Mutating a nanobody against ribosomal protein bL21

The target is large ribosomal subunit protein bL21 from the Terrabacteria group, possibly a single domain of it: MAYAIIETGGKQLRVEPGRFYDVERLPIEPEGTIDLEQVLLVQTDSQVHVGQPYVSGAVVSGTVMEHRRGPKVIVYKMRPKKKTRRKKGHRQELTRIMINEIRLNGESLGG

The starting nanobody, numbered sequentially along its chain, is: EVQLVESGGGLVQPGGSLRLSCAASGRAVSAAAMGWFRQAPGKGRELVASILRKGGKTYYPDSVEGRFTISRDNAKRMVYLQMNSLRAEDTAVYYCAAYVELGPKRYARYWGQGTQVTVSS

This is the structural model for those sequences.
């Protein structure tokens, strides 16, 4: 079973094929797919590929399921923006994606 | 091919402003969306702005909302990032990104080589 660690929206996220994840807002309509190349690590059954910082030739393919807003921010120190009080409150804009596959140099590592 | 070339970086004092430019060529000219990312030393790239080709809808994370503005000039094949009220924590290499259609509802994200922004007294 393969997994990858990707970097998106300033966060590291461990992803596996066939699972859903919420990531930073992507400008892709639902049902669209995107190839993500900021892959920090790819683990296969027999090998680990560690990026410096990104694994060359690694691609994580995802399908956009929906755009959503995260829950209200529960933070250690939240300072509301005075100029943005009327904007989207304190919720982050997110995109839920399903991970289709992890590819390395064009070859799928899943399944 | 896809080419993205950033420019406009430099040294600026806190509270100052900079305008970054991204020249697009090849398949990036008709990209479905464009974005700006930044990468501070020892950290990963983070999205700071994006803009759709159709309709021009924009997105900004809370950390830059109200300070940064992305815009697109399709005739000049340019994407801009206006950065106001700059802070030391905005110091980073800024990258232009293009979301290019590879087929119906299928996209890839491509990167420029980046431009350095340093906010320092």
């Amino acid at each position: 079973m393969a997994y990858a660690i990707i970097e998106t929206g300033g966060k590291q996220l461990r992803v596996e094929p066939g699972r859903f994840y919420d990531v930073e807002r992507l400008p892709i309509e639902p049902e669209g797919t995107i190839d993500l190349e900021q892959v920090l690590l790819v683990q296969t059954d027999s090998q680990v590929h560690v990026g410096q910082p990104y694994v060359s030739g690694a691609v994580v393919s995802g399908t956009v399921m929906e755009h959503r807003r995260g829950p209200k921010v529960i933070v250690y120190k939240m300072r509301p923006k005075k100029k943005t009080r009327r904007k989207k409150g304190h919720r982050q804009e997110l995109t839920r994606i399903m991970i289709n596959e992890i590819r390395l140099n064009g070859e799928s590592l899943g399944g | 091919e896809v080419q993205l070339v950033e420019s406009g970086g430099g040294l600026v004092q806190p509270g100052g402003s900079l305008r970054l430019s991204c020249a697009a060529s090849g398949r990036a000219v008709s990209a479905a969306a464009m974005g700006w990312f930044r990468q501070a030393p020892g950290k990963g790239r983070e999205l700071v702005a994006s803009i759709l080709r159709k309709g021009g809808k924009t997105y900004y994370p809370d950390s830059v909302e109200g300070r940064f503005t992305i815009s697109r000039d399709n005739a000049k094949r340019m994407v801009y990032l206006q950065m106001n009220s700059l802070r030391a924590e905005d110091t980073a290499v800024y990258y232009c990104a293009a979301y290019v259609e590879l087929g119906p509802k299928r996209y890839a994200r491509y990167w420029g080589q980046g431009t350095q922004v340093t906010v320092s007294s």

All structures and binding outcomes here are computational predictions, and none has been measured.

The first variant, Y99D + R106S + R109K, is predicted to bind more weakly than the starting design. All three mutations lie in CDR3, where Y99 rests against the target's P27 and I34, R106 forms a salt bridge with its D35, and R109 only grazes the surface. The variant cannot be placed reliably on the target. Losing a nonpolar contact and a charge pair could both matter, but their effects cannot be separated.

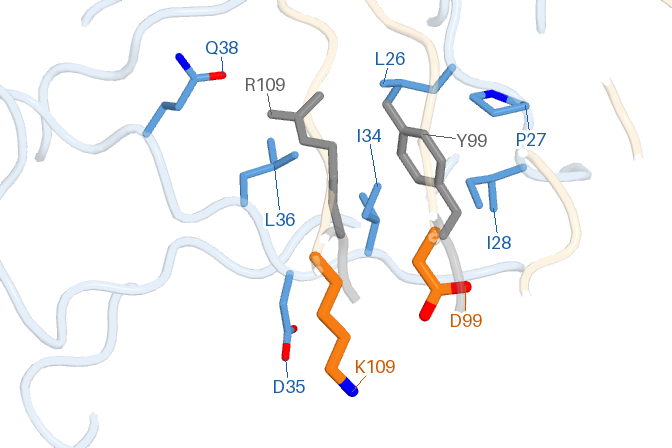
Y99D and R109K overlaid on the earlier pose near target P27, I34 and D35, with old side chains gray, new ones orange and target residues blue. Each close-up shows one of several predicted models, with close polar atoms joined by dashes; the text counts only contacts that most of the models share.

Y59D, in CDR2, is favored by the calculation. The tyrosine lay against the target's R25 and E93, whereas the aspartate makes a salt bridge with R25. The pose also shifts: framework residue R45 gains a backbone hydrogen bond to target G9, and the binder's K57 no longer sits near the like charge of R25, though its L52 loses contact with target P27. Better charge matching is a plausible explanation, and this variant becomes the incumbent, the design to beat.

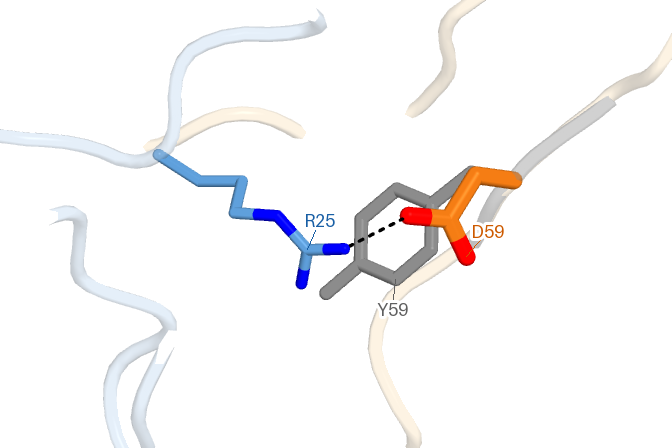
Y59D beside target R25, with the old binder laid onto the new pose.

Y99R scores far below the incumbent. In the shifted pose, Y99 sits against the target's L26, P27, I28 and I34, and with arginine no dependable complex emerges. This patch is nonpolar, so it probably offers little to compensate a charged group for leaving water.

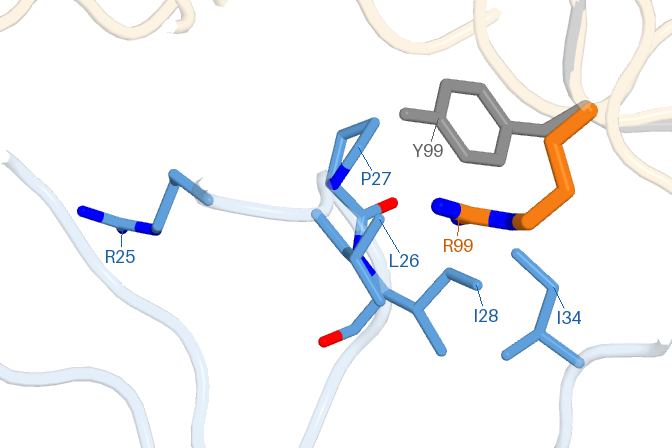
Y99R overlaid on the earlier pose, with target L26, P27, I28 and I34.

Y99S is predicted to diminish binding sharply. Serine keeps a hydroxyl but gives up the ring that covered those same target residues, and the binder's position becomes uncertain. It is probably too short to reach across the patch.

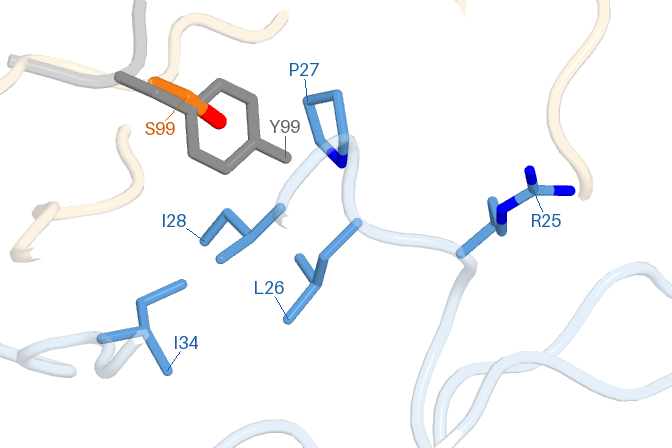
Y99S beside target L26, P27, I28 and I34.

The calculation strongly disfavors Y99F. Phenylalanine retains the ring and lacks only the hydroxyl, yet it too yields no trustworthy pose. The contacts do not explain this, since Y99 shows no hydrogen bond to the target that the mutation would remove.

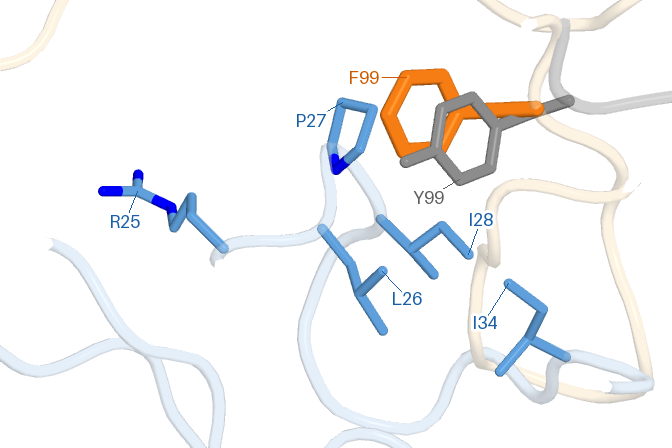
Y99F on the earlier pose, next to target L26, P27, I28 and I34.

With Y107R, also in CDR3, the nanobody is predicted to bind much more weakly. Y107 leans its ring on the target's I28 while its backbone hydrogen-bonds to the backbone of target T33 and D35, much as neighboring strands pair in a sheet. Arginine could in principle keep that pairing, but the model finds no convincing arrangement. A charged group may be a poor neighbor for the isoleucine.

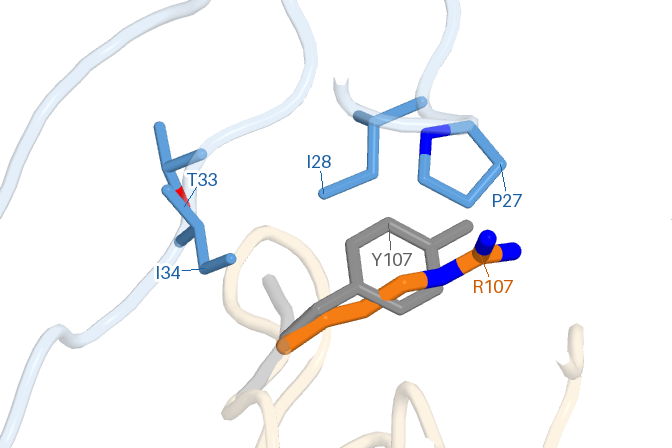
Y107R superimposed on the earlier pose, with target P27, I28, T33 and I34.

Y99F + R106Q + R109N scores below the incumbent. This time F99 keeps the tyrosine's nonpolar contacts, so phenylalanine can occupy the site in some settings. The binder loses the salt bridges from R106 to target D35 and from R109 to target E24. In their place, Q106 merely brushes T33 and D35, and N109 lies against I34. New framework contacts from F37 and W111 do not make up the difference. The lost charge pairs may contribute, though Y99F was already unfavorable alone.

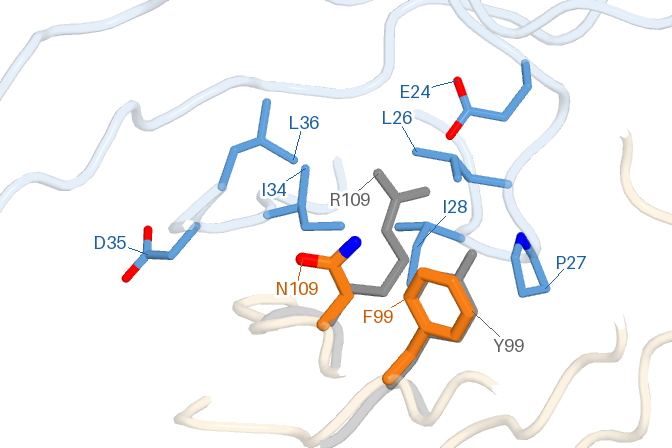
Y99F and R109N among target E24, L26, P27, I34 and D35.

Y110H is computed to be unfavorable. Both tyrosine and histidine at this CDR3 position make only glancing contact with the target's E37. Elsewhere, the binder's K105 loses a hydrogen bond to target T33. The local contacts explain little, so the effect may be indirect, through the shape of the loop.

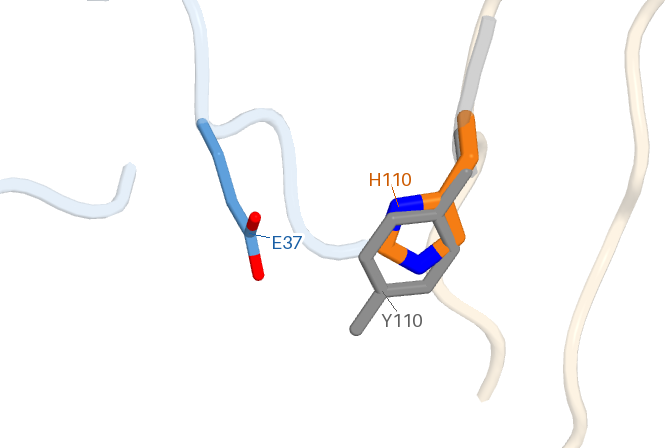
Y110H next to target E37.

Y107S is predicted to weaken binding. Serine preserves the backbone pairing with target T33 and D35, but the contact with I28 disappears, and the binder's Y99 loses touch with target L26. The pairing therefore survives without the ring, which seems to add useful nonpolar coverage. The predicted cost is smaller than with arginine, suggesting that a small neutral residue is easier to accommodate here than a long charged one.

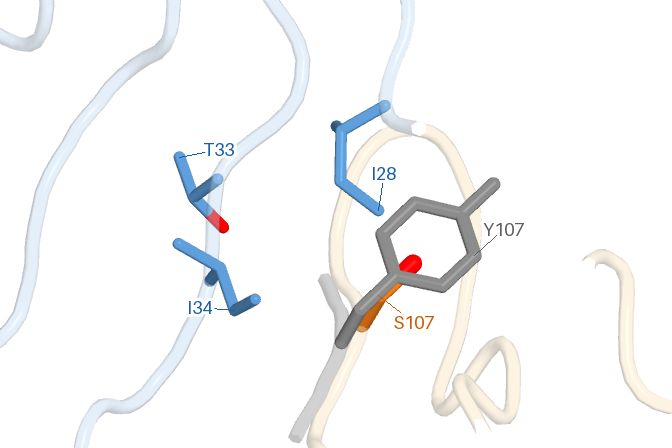
Y107S with target I28, T33 and I34.

K105P falls far below the incumbent in the calculation. K105, in CDR3, hydrogen-bonds with the target's T33, including a backbone-to-backbone link, and the proline variant has no well-defined pose. Proline lacks a backbone NH and restricts how the chain can bend, either of which could disrupt pairing along this target strand.

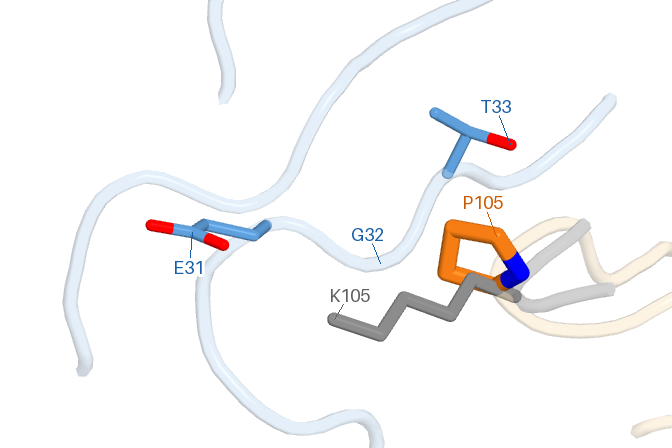
K105P beside target E31, G32 and T33.

A33M + L52V + Y99R is heavily disfavored by the calculation. In the incumbent, the target's P27 is met by A33 from CDR1, by Y99 and, faintly, by L52 from CDR2. The variant's placement is unresolved. Because Y99R had a similar effect alone, this says little about the other two mutations, except that they do not rescue it.

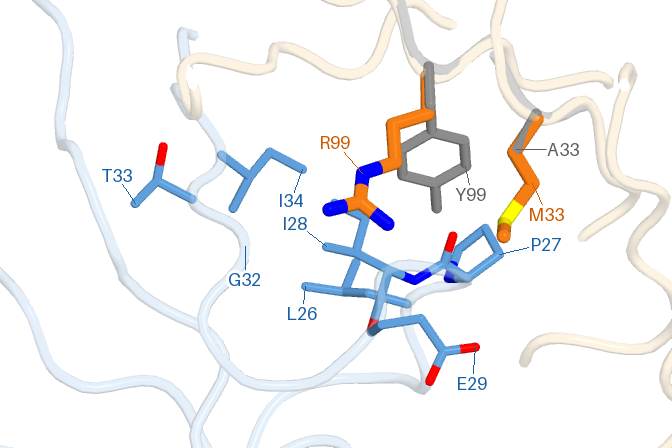
Y99R and A33M laid onto the earlier pose around target L26, P27, I28 and I34.

For A33D + L102Y + Y107G, predicted binding is much weaker. These mutations put a charge where A33 met the target's P27, enlarge a CDR3 residue that rested on its D35, and remove the ring beside its I28. No reliable complex results. Each change is a plausible liability, and none can be singled out.

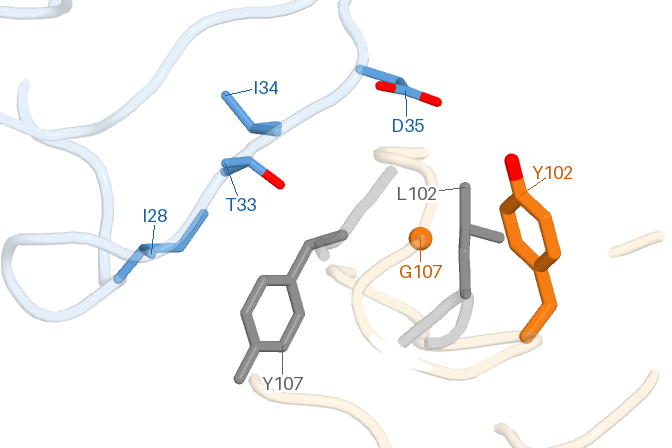
Y107G and L102Y overlaid on the earlier pose near target I28, T33, I34 and D35.

A32Y + D59Y + A108G is predicted to bind more tightly and becomes the incumbent. The restored Y59 gives up the salt bridge, but both lies against and hydrogen-bonds to the target's R25 and E93. In CDR1, Y32 just reaches target P27, where alanine had no steady contact. In CDR3, G108 keeps a faint contact with target D35 and drops the one with I34. The gain belongs to the set, so it does not show that tyrosine beats aspartate at 59, only that the salt bridge is dispensable in this combination.

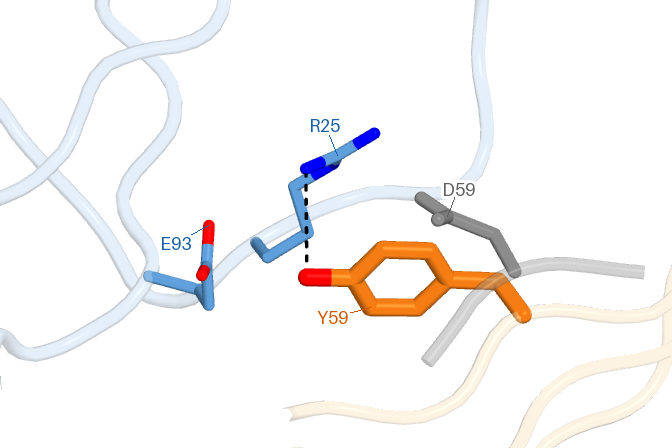
D59Y with target R25 and E93.

Y59N + K105Y + R106N scores far below the new incumbent. It removes the ring that meets the target's R25 and E93, replaces the lysine bonded to its T33, and neutralizes the arginine paired with its D35. The model cannot settle on a pose. Losing two positive charges beside an acidic stretch of the target may hurt, but the change at 59 could also be responsible.

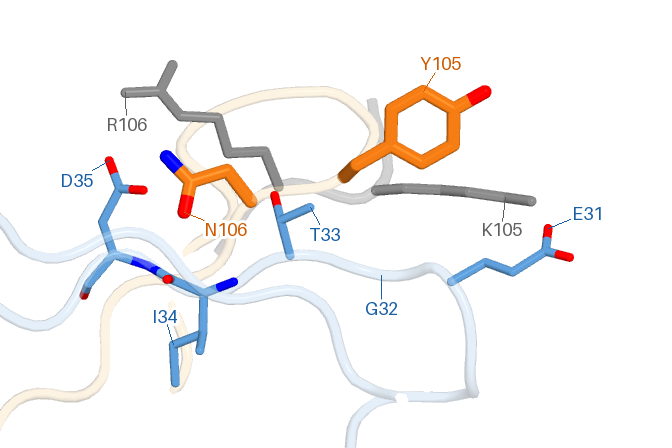
K105Y and R106N on the earlier pose, along target E31, G32, T33, I34 and D35.

The computed effect of Y107K is strongly unfavorable. Y107 still covers target I28 and pairs with the backbone of T33 and D35, while the lysine variant has no credible placement. This echoes the arginine result: despite the acidic target residues nearby, this position appears to suit a ring better than a positive charge.

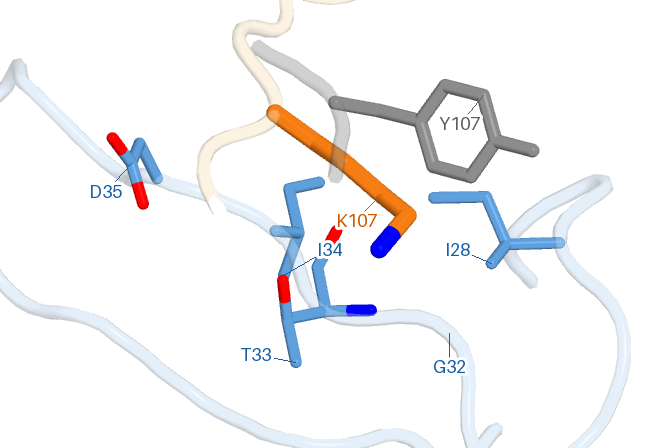
Y107K superimposed on the earlier pose, with target I28, T33, I34 and D35.

Y99H is predicted to reduce binding greatly. The tyrosine now contacts the target's L26, P27 and I34, and histidine leaves the complex poorly defined. Its smaller, more polar ring may match this patch badly, although the phenylalanine result suggests that polarity is not the whole story.

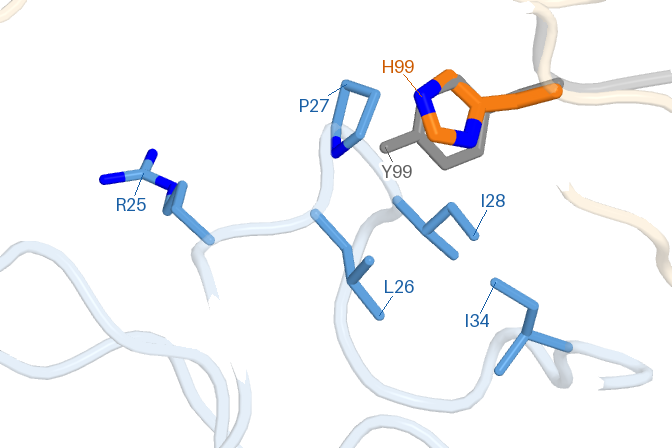
Y99H laid onto the earlier pose beside target L26, P27 and I34.

S50I, in CDR2, is predicted to boost binding and is carried forward. Serine already touched the target's P27, and isoleucine keeps that contact with a larger, nonpolar side chain that probably fits the proline ring better. Elsewhere, the binder's R109 gains a salt bridge with target E37 and a hydrogen bond to Q38, while its L47 moves from target R25 to E24. Some of the benefit may come from these adjustments.

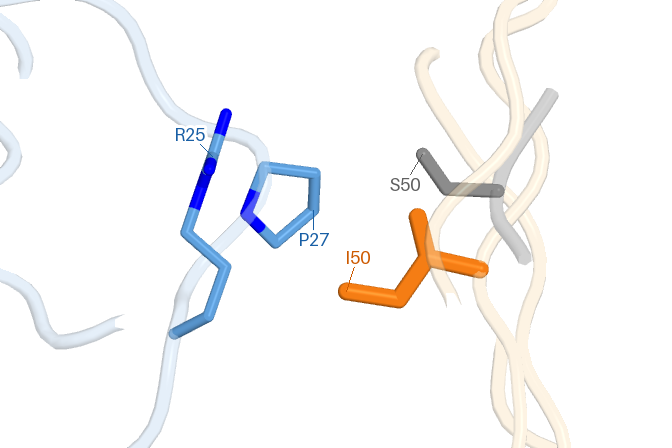
S50I next to target R25 and P27.

Y99I scores far below the updated incumbent. Y99 rests on the target's P27 and I34, and isoleucine in its place gives no dependable pose. Being nonpolar is evidently not enough in these models, and a short, branched side chain may not reproduce the reach and flat face of tyrosine.

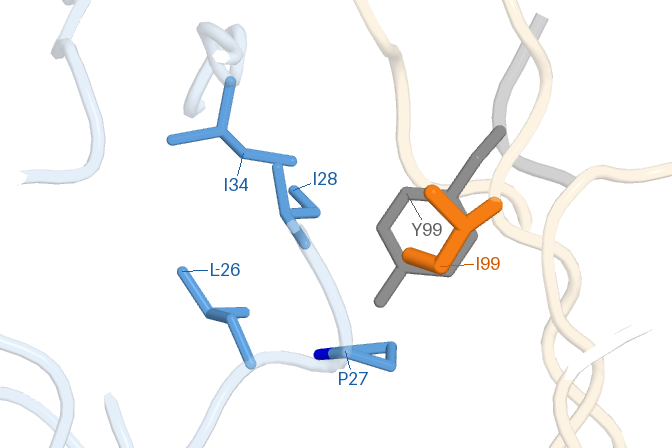
Y99I with target L26, P27, I28 and I34.

The best design overall carries A32Y + S50I + A108G, with position 59 back at its original tyrosine. It is predicted to bind much more tightly than the starting nanobody, though confidence in its modelled interface is only moderate.

Its sequence is: EVQLVESGGGLVQPGGSLRLSCAASGRAVSAYAMGWFRQAPGKGRELVAIILRKGGKTYYPDSVEGRFTISRDNAKRMVYLQMNSLRAEDTAVYYCAAYVELGPKRYGRYWGQGTQVTVSS

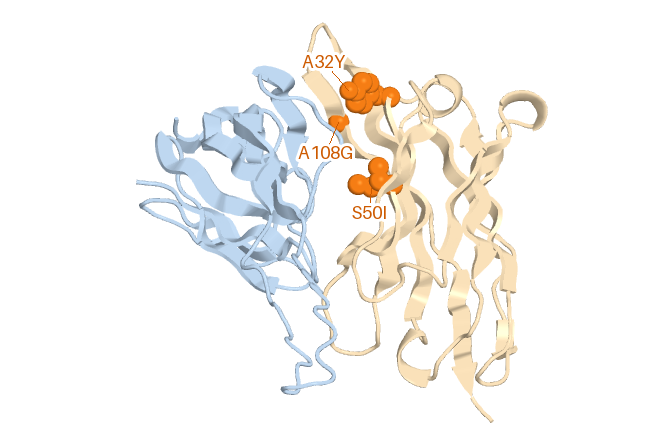
The final complex, with the target pale blue, the binder pale orange and the side chains that differ from the start shown as orange spheres.

The predictions favor a binder that covers the target's P27, I28 and I34 with nonpolar surfaces. In the final model, the binder's A33, I50 and Y99 meet P27, Y99 also reaches I34, and Y32 and Y107 lie against I28. Position 99 is the most demanding of those tested, with tyrosine preferred over arginine, serine, histidine, isoleucine and even phenylalanine. Position 107 also favors tyrosine, and position 50 prefers isoleucine to serine.

Beside this patch, the models favor a CDR3 whose backbone pairs with target T33 and D35 through positions 105 and 107. Positive side chains appear to belong at the acidic rim, where K105 meets target E31 and R109 meets E37, though their charges were never tested in isolation. Opposite target R25, both aspartate and tyrosine at 59 feature in favored designs. The framework contributes too, with R45 at target E7 and G10, L47 at E24, D62 at H90, and W111 at E37 and Q38.

The calculations argue against replacing Y99, putting a positive charge or a small side chain at 107, introducing proline at 105, or swapping Y110 for histidine. Every combination that replaced R106 was also disfavored, so keeping that arginine is the cautious choice.